Mutating a nanobody against a DUF995 protein

The target is a DUF995 domain-containing protein from Caulobacteraceae, or possibly one domain of it.

Target sequence: MLPMIFALALSAAPAPQSNAMGGDWVVDLSAKESEPYFKGMSLVLEADGRVTGSFYDSAIEAGRWREARGRTCVSFRTSEGKGPYHTSACLKGGAVEGQTWAEHRNFVFVWNARRATPADRAAPWW

Starting nanobody: QVQLQESGGGLVQAGGSLRLSCAASGSISSNDEMGWYRQAPGKQREFVAISYRGRTYYAGSVKGRFTISRDNAKNTVYLQMNSLEPEDTAVYYCNVKMFLNQYWGQGTQVTVSA

The site combines strand residues, including Tyr85, Thr100 and Phe107, with loops bearing Leu29, Tyr37, Phe55, Tyr56 and the acidic Asp57 and Glu80. Initially, the nanobody's CDR3 loop sits among the aromatic rings, while CDR2 meets the target's Asp57 and Pro124. Both chains are numbered sequentially, without an antibody numbering scheme.

All structures and binding effects here are computed, and none is measured. Each variant is compared with the parent, the best design so far, and mutations always refer to the nanobody.

1. F99Y/N101W comes out ahead in the prediction and becomes the parent. In CDR3, Tyr99 stays against the target's Tyr56 and Tyr85, trades Phe55 for Glu80, and adds a hydrogen bond to Thr78. Trp101 keeps the asparagine's backbone bond to target Tyr37 while laying its ring against Arg105 and Phe107. Burying more surface may help, though either mutation could be responsible.

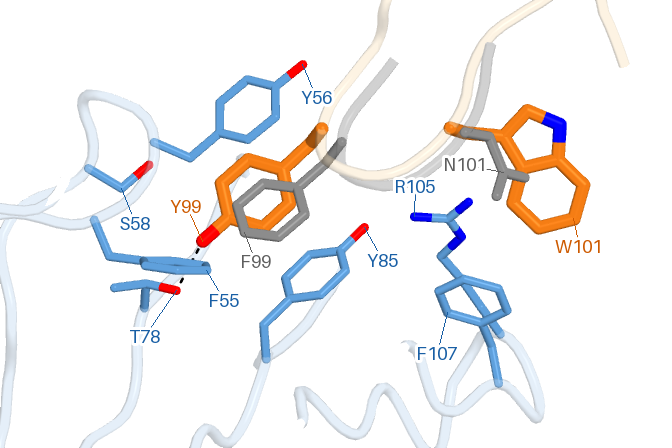
F99Y/N101W near target Tyr56, Thr78, Tyr85, Arg105 and Phe107, with old side chains gray, new ones orange and target residues blue. Each close-up shows one of several predicted models, with close polar atoms joined by dashes; the text counts only contacts that most of the models share.

2. Y52L/K97P is a far poorer predicted binder. The parent's Tyr52, in CDR2, rests against target Asp57 and hydrogen-bonds to it, whereas leucine has no polar group to offer and loses touch. In CDR3, Pro97 still meets target Tyr37, as the lysine does. The missing bond is a plausible cost, but proline may also strain the loop.

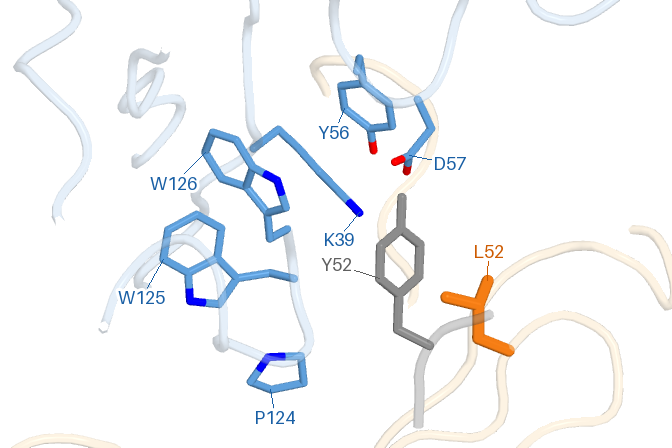
Y52L with target Lys39, Tyr56, Asp57 and Pro124.

3. With Y52K/Y99F, the modelled interface deteriorates sharply. Lys52 forms a salt bridge with target Asp57 and bonds to the backbone of Pro124 and Trp126, but brings its positive charge close to Lys39. Phe99 regains target Phe55 while giving up Glu80, the bond to Thr78 and a backbone bond to Tyr56. These mixed changes do not clearly explain so large a drop.

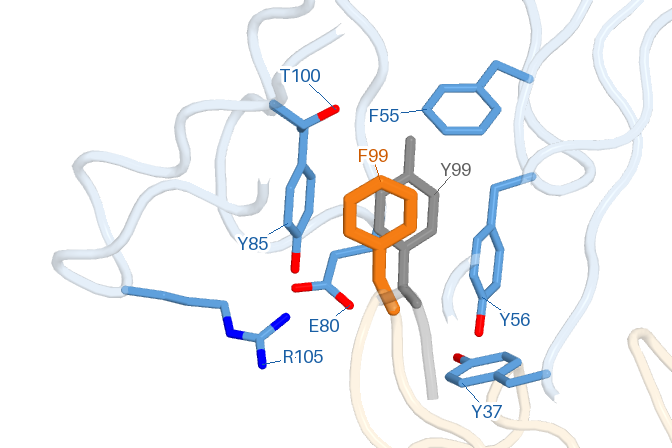
Y99F among target Phe55, Tyr56, Glu80 and Tyr85.

4. The predicted effect of R55P/K97G is negative. CDR2's Arg55 forms a salt bridge with target Asp57 in the starting design, but has no stable partner in this parent, and neither does proline. Gly97 only grazes target Tyr37 and Tyr56, suggesting that the lysine's long carbon chain is useful packing against Tyr37. Either mutation could also disturb its loop's shape.

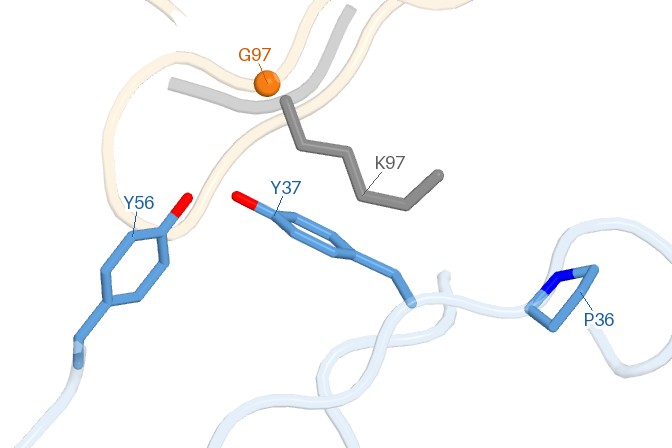
K97G beside target Pro36, Tyr37 and Tyr56.

5. E33W/K97L falls far behind in the prediction. It removes the salt bridge between CDR1's Glu33 and target Lys39, and replaces the lysine lying against target Tyr37 with a branched side chain. No reliable bound arrangement emerges, so the new contacts cannot be read or the blame divided.

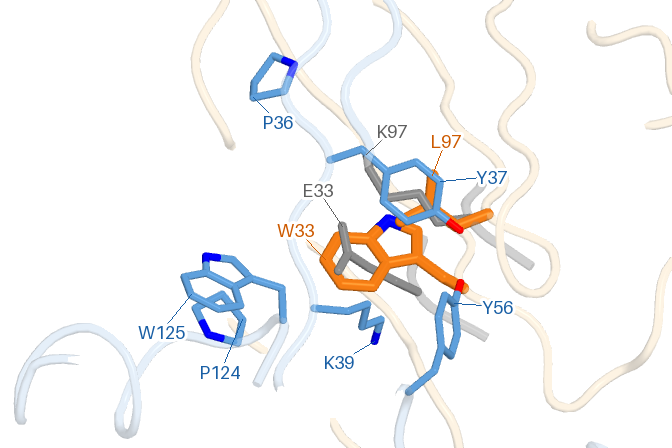
E33W/K97L with target Tyr37, Lys39, Tyr56 and Pro124.

6. Y57F/W101S leaves predicted binding about level, and the parent stays. In CDR2, Phe57 touches target Pro124 just as tyrosine does, so the hydroxyl seems dispensable. Ser101 retains the backbone bond to target Tyr37 and exchanges tryptophan's packing on Arg105 and Phe107 for a hydrogen bond to Arg105, which may compensate.

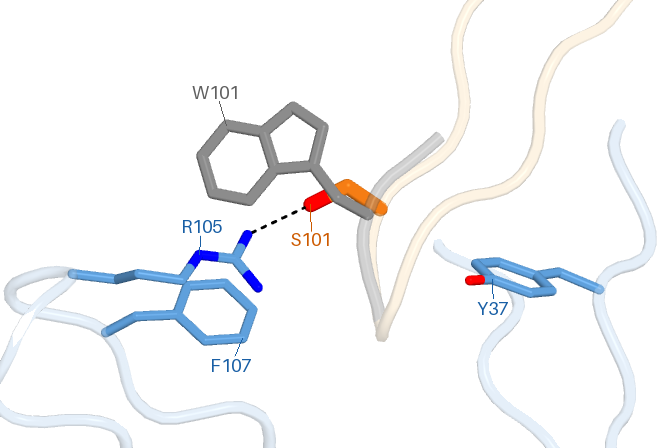
W101S near target Tyr37, Arg105 and Phe107.

7. N31Y/L100P is predicted to boost binding, and both mutations carry forward. In CDR1, Tyr31 reaches target Glu80 and Gly81, where asparagine has no lasting contact. Leu100 fills a hydrophobic pocket lined by target Leu29, Phe55, Tyr56, Tyr85, Thr100 and Phe107; proline instead sits against Phe107 and Phe109 and gives up the backbone bond to Tyr37. The nanobody's Tyr99 now reaches Leu29, and its Arg53 gains a salt bridge with Glu80. Proline may stiffen CDR3 in a useful shape, although its share of the gain is unknown.

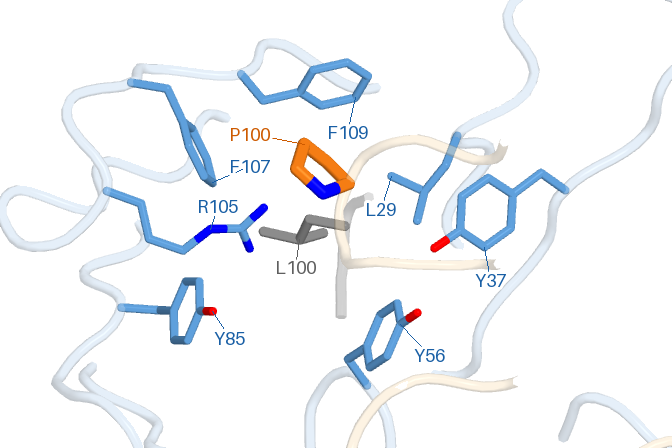
L100P among target Leu29, Tyr37, Phe107 and Phe109.

8. Y99F alone gives a better predicted binder and a new parent. Both rings occupy the pocket formed by target Leu29, Phe55, Tyr56, Tyr85, Thr100 and Phe107, with a backbone bond to Arg105. Only tyrosine's hydrogen bond to Thr100 disappears, so that bond probably does not repay the cost of burying a hydroxyl. The same mutation is part of the unfavorable variant 3, but there it has a companion mutation and leucine as its neighbor.

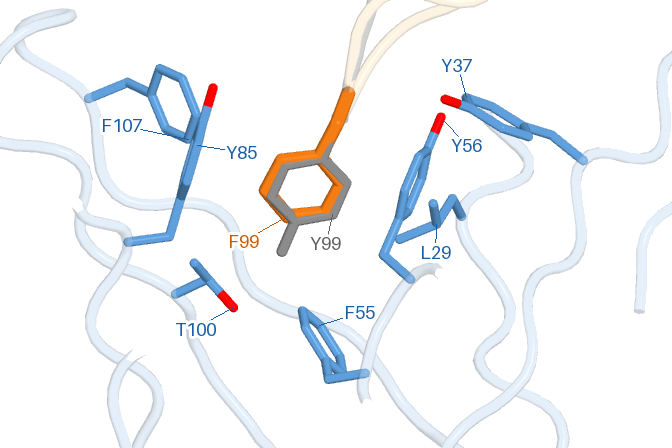
Y99F surrounded by target Leu29, Phe55, Tyr56, Tyr85, Thr100 and Phe107.

9. P100D is predicted to diminish binding severely. The parent's proline lies against target Phe107 and Phe109, and with aspartate the complex cannot be modelled with confidence. A carboxylate is costly to strip of water, which likely makes it a poor match for these nonpolar rings.

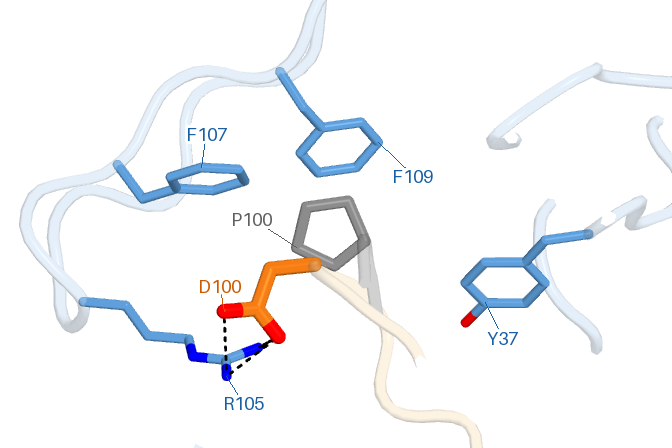
P100D near target Tyr37, Arg105, Phe107 and Phe109.

10. For F99W/P100I, the predicted effect is strongly negative. Trp99 keeps most of the pocket contacts but loses target Leu29, and its backbone bonds to Tyr37 and Tyr56 instead of Arg105. Ile100 touches the same phenylalanines as proline, yet the nanobody's Trp101 parts from Phe109 and its Gln102 from Pro36. The bulkier pair appears to reseat CDR3 unfavorably.

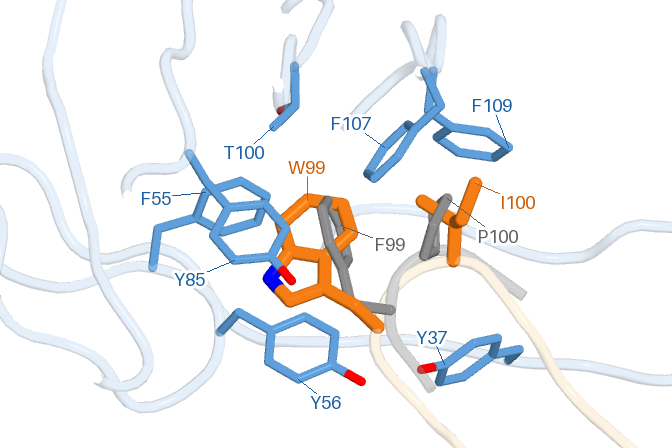
F99W/P100I with target Tyr37, Tyr56, Tyr85, Phe107 and Phe109.

11. Y52V/P100G comes out well behind in the prediction. Val52 cannot replace tyrosine's hydrogen bond to target Asp57, and Gly100 merely brushes Leu29, Tyr37 and Phe109 where proline packs against the phenylalanines. The salt bridge from the nanobody's Asp32 to target Lys82 also goes. New backbone bonds from CDR3 apparently cannot offset these losses.

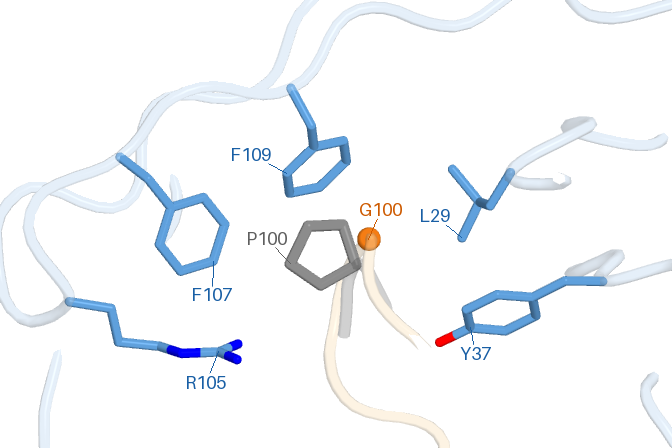
P100G near target Leu29, Tyr37, Phe107 and Phe109.

12. R53K/F99W makes a much poorer predicted binder. In CDR2, arginine's broad guanidinium group lets it bond to target Ser58 and the backbone of Tyr56 and Asp57 while pairing with Glu80. Lysine has the same charge but retains only the Asp57 backbone bond. Trp99 again misses target Leu29, so both mutations may contribute.

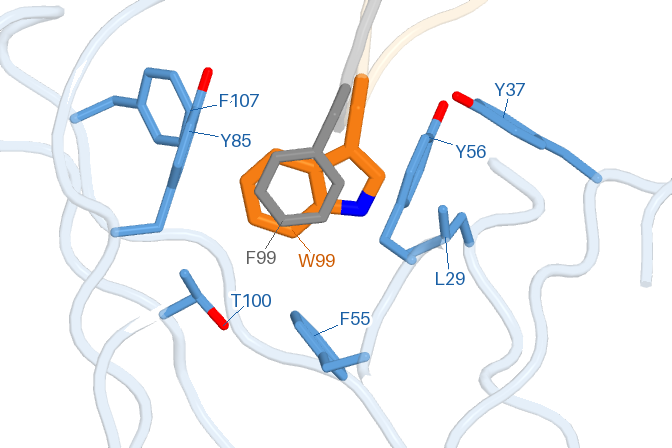
F99W among target Leu29, Phe55, Tyr56, Tyr85 and Phe107.

13. Y52K on its own is about neutral in the prediction and is not kept. Lysine still lies against target Asp57 and replaces the hydrogen bond with a salt bridge, whose benefit may be cancelled by nearby Lys39. Neither mutation of variant 3 is harmful when tried singly on these later parents, so their pairing or the surrounding sequence seems to matter.

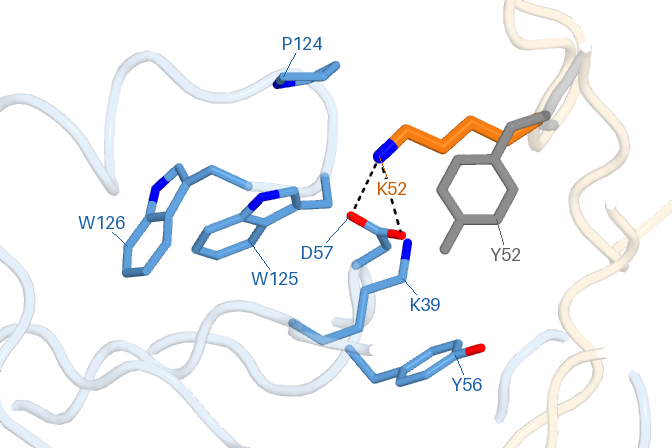
Y52K with target Lys39, Tyr56, Asp57 and Pro124.

14. The modelled interface deteriorates badly with F99Y/P100K, and no dependable placement of the nanobody is found. Tyrosine restores the hydroxyl that variant 8 disfavors, while lysine puts a charge where proline meets target Phe107 and Phe109. Together with P100D, this suggests that neither charge suits that spot.

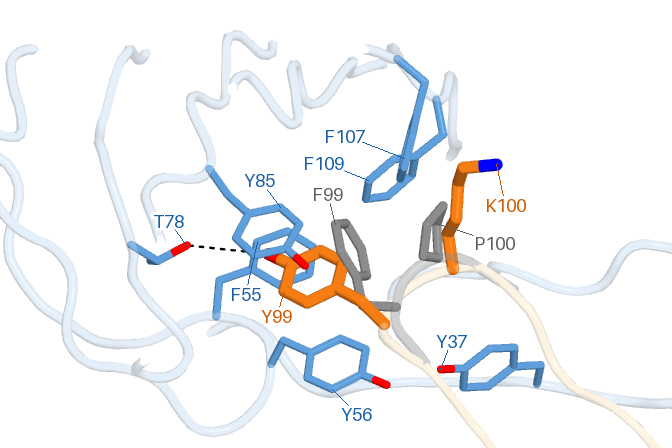
F99Y/P100K near target Tyr56, Tyr85, Phe107 and Phe109.

15. With Y52N/R55S, the modelled interface improves, making this the parent. Asn52 preserves the hydrogen bond to target Asp57 without tyrosine's bulk or lysine's charge. Ser55, like the arginine it replaces, has no regular target contact, and the nanobody's Trp101 recovers its backbone bond to Tyr37. A compact, neutral donor may fit well here, but the two mutations are not separated.

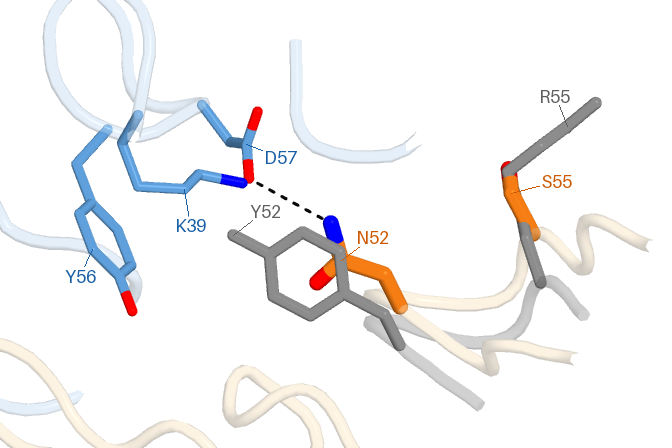
Y52N/R55S beside target Lys39, Tyr56 and Asp57.

16. S29N/F99I is predicted to diminish binding. In CDR1, Asn29 touches target Lys82 as serine does, though the nanobody's Asp32 loses its salt bridge there and Glu33 gains one with Lys39. Ile99 keeps target Tyr56 and Tyr85 and picks up Phe109, but leaves Leu29, Phe55, Thr100 and Phe107. An underfilled pocket is the likelier cause.

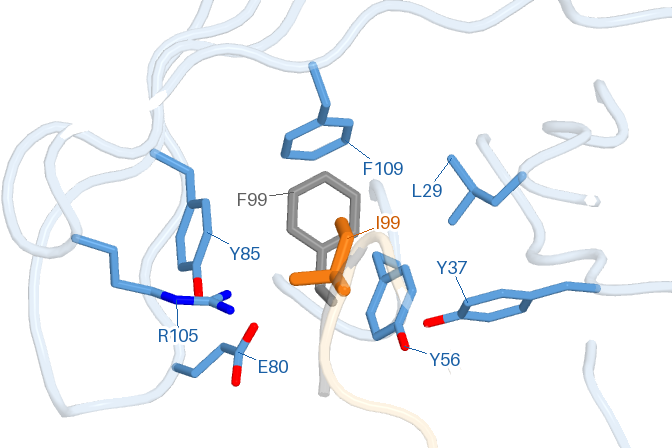
F99I among target Leu29, Tyr56, Tyr85 and Phe109.

17. E33D/P100L lands far behind in the prediction. Asp33 forms a salt bridge with target Lys39, which the parent's glutamate hardly reaches, but also approaches the like-charged Asp57. Leu100 adds contacts with target Leu29 and Thr100 and a backbone bond to Tyr37, while the nanobody's Phe99 loses Leu29 and Phe107. Leucine may be competing with its neighbor for the pocket, and charge repulsion could add to the cost.

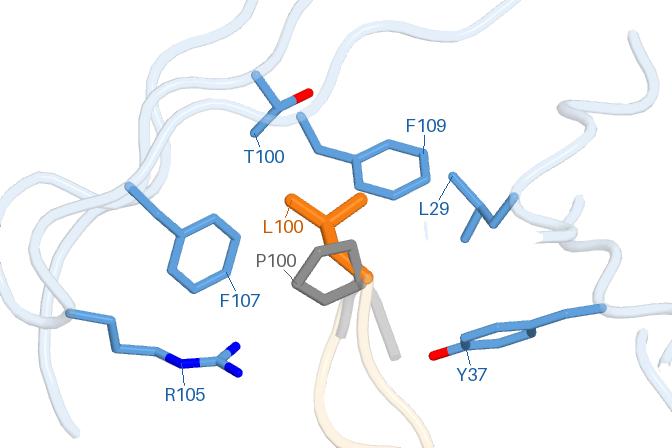
P100L with target Leu29, Tyr37, Thr100, Phe107 and Phe109.

The best design overall is variant 15, which differs from the start by N31Y/Y52N/R55S/L100P/N101W. It is a far better predicted binder than the starting nanobody, and its interface is modelled with confidence.

Final nanobody: QVQLQESGGGLVQAGGSLRLSCAASGSISSYDEMGWYRQAPGKQREFVAISNRGSTYYAGSVKGRFTISRDNAKNTVYLQMNSLEPEDTAVYYCNVKMFPWQYWGQGTQVTVSA

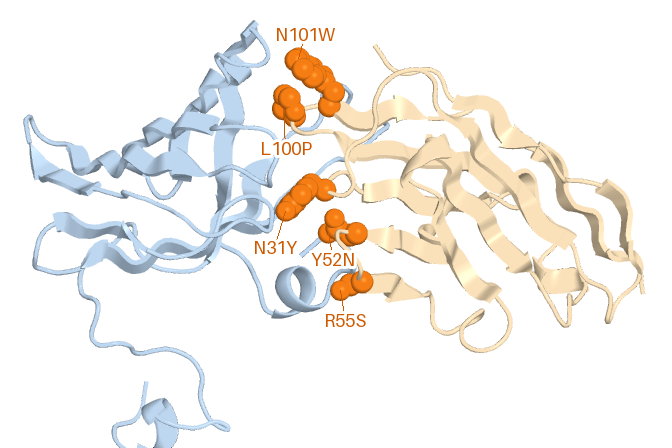
The final complex, with the target pale blue, the nanobody pale orange and side chains that differ from the start as orange spheres.

The predictions favor a CDR3 that seats Phe99 in the target's hydrophobic pocket, with Pro100 alongside against target Phe107 and Phe109. In that arrangement phenylalanine is preferred to tyrosine, and variants carrying tryptophan or isoleucine at 99 fall behind. So does every variant that replaces Pro100, although only aspartate is tried alone. Position 101 looks more tolerant, with tryptophan's ring resting on those same target phenylalanines. Lys97 and Gln102 pack against target Tyr37, and no variant replacing Lys97 keeps pace.

Around the pocket, the predictions favor a hydrogen-bond donor at nanobody position 52 for target Asp57, with asparagine in the best design, and arginine at 53 to link the Asp57 loop to Glu80. In CDR1, Tyr31 covers target Glu80 and Gly81, and Asp32 pairs with Lys82. The changes they discourage are charge at 100, purely nonpolar side chains at 52, and anything that pulls Phe99 away from the pocket walls.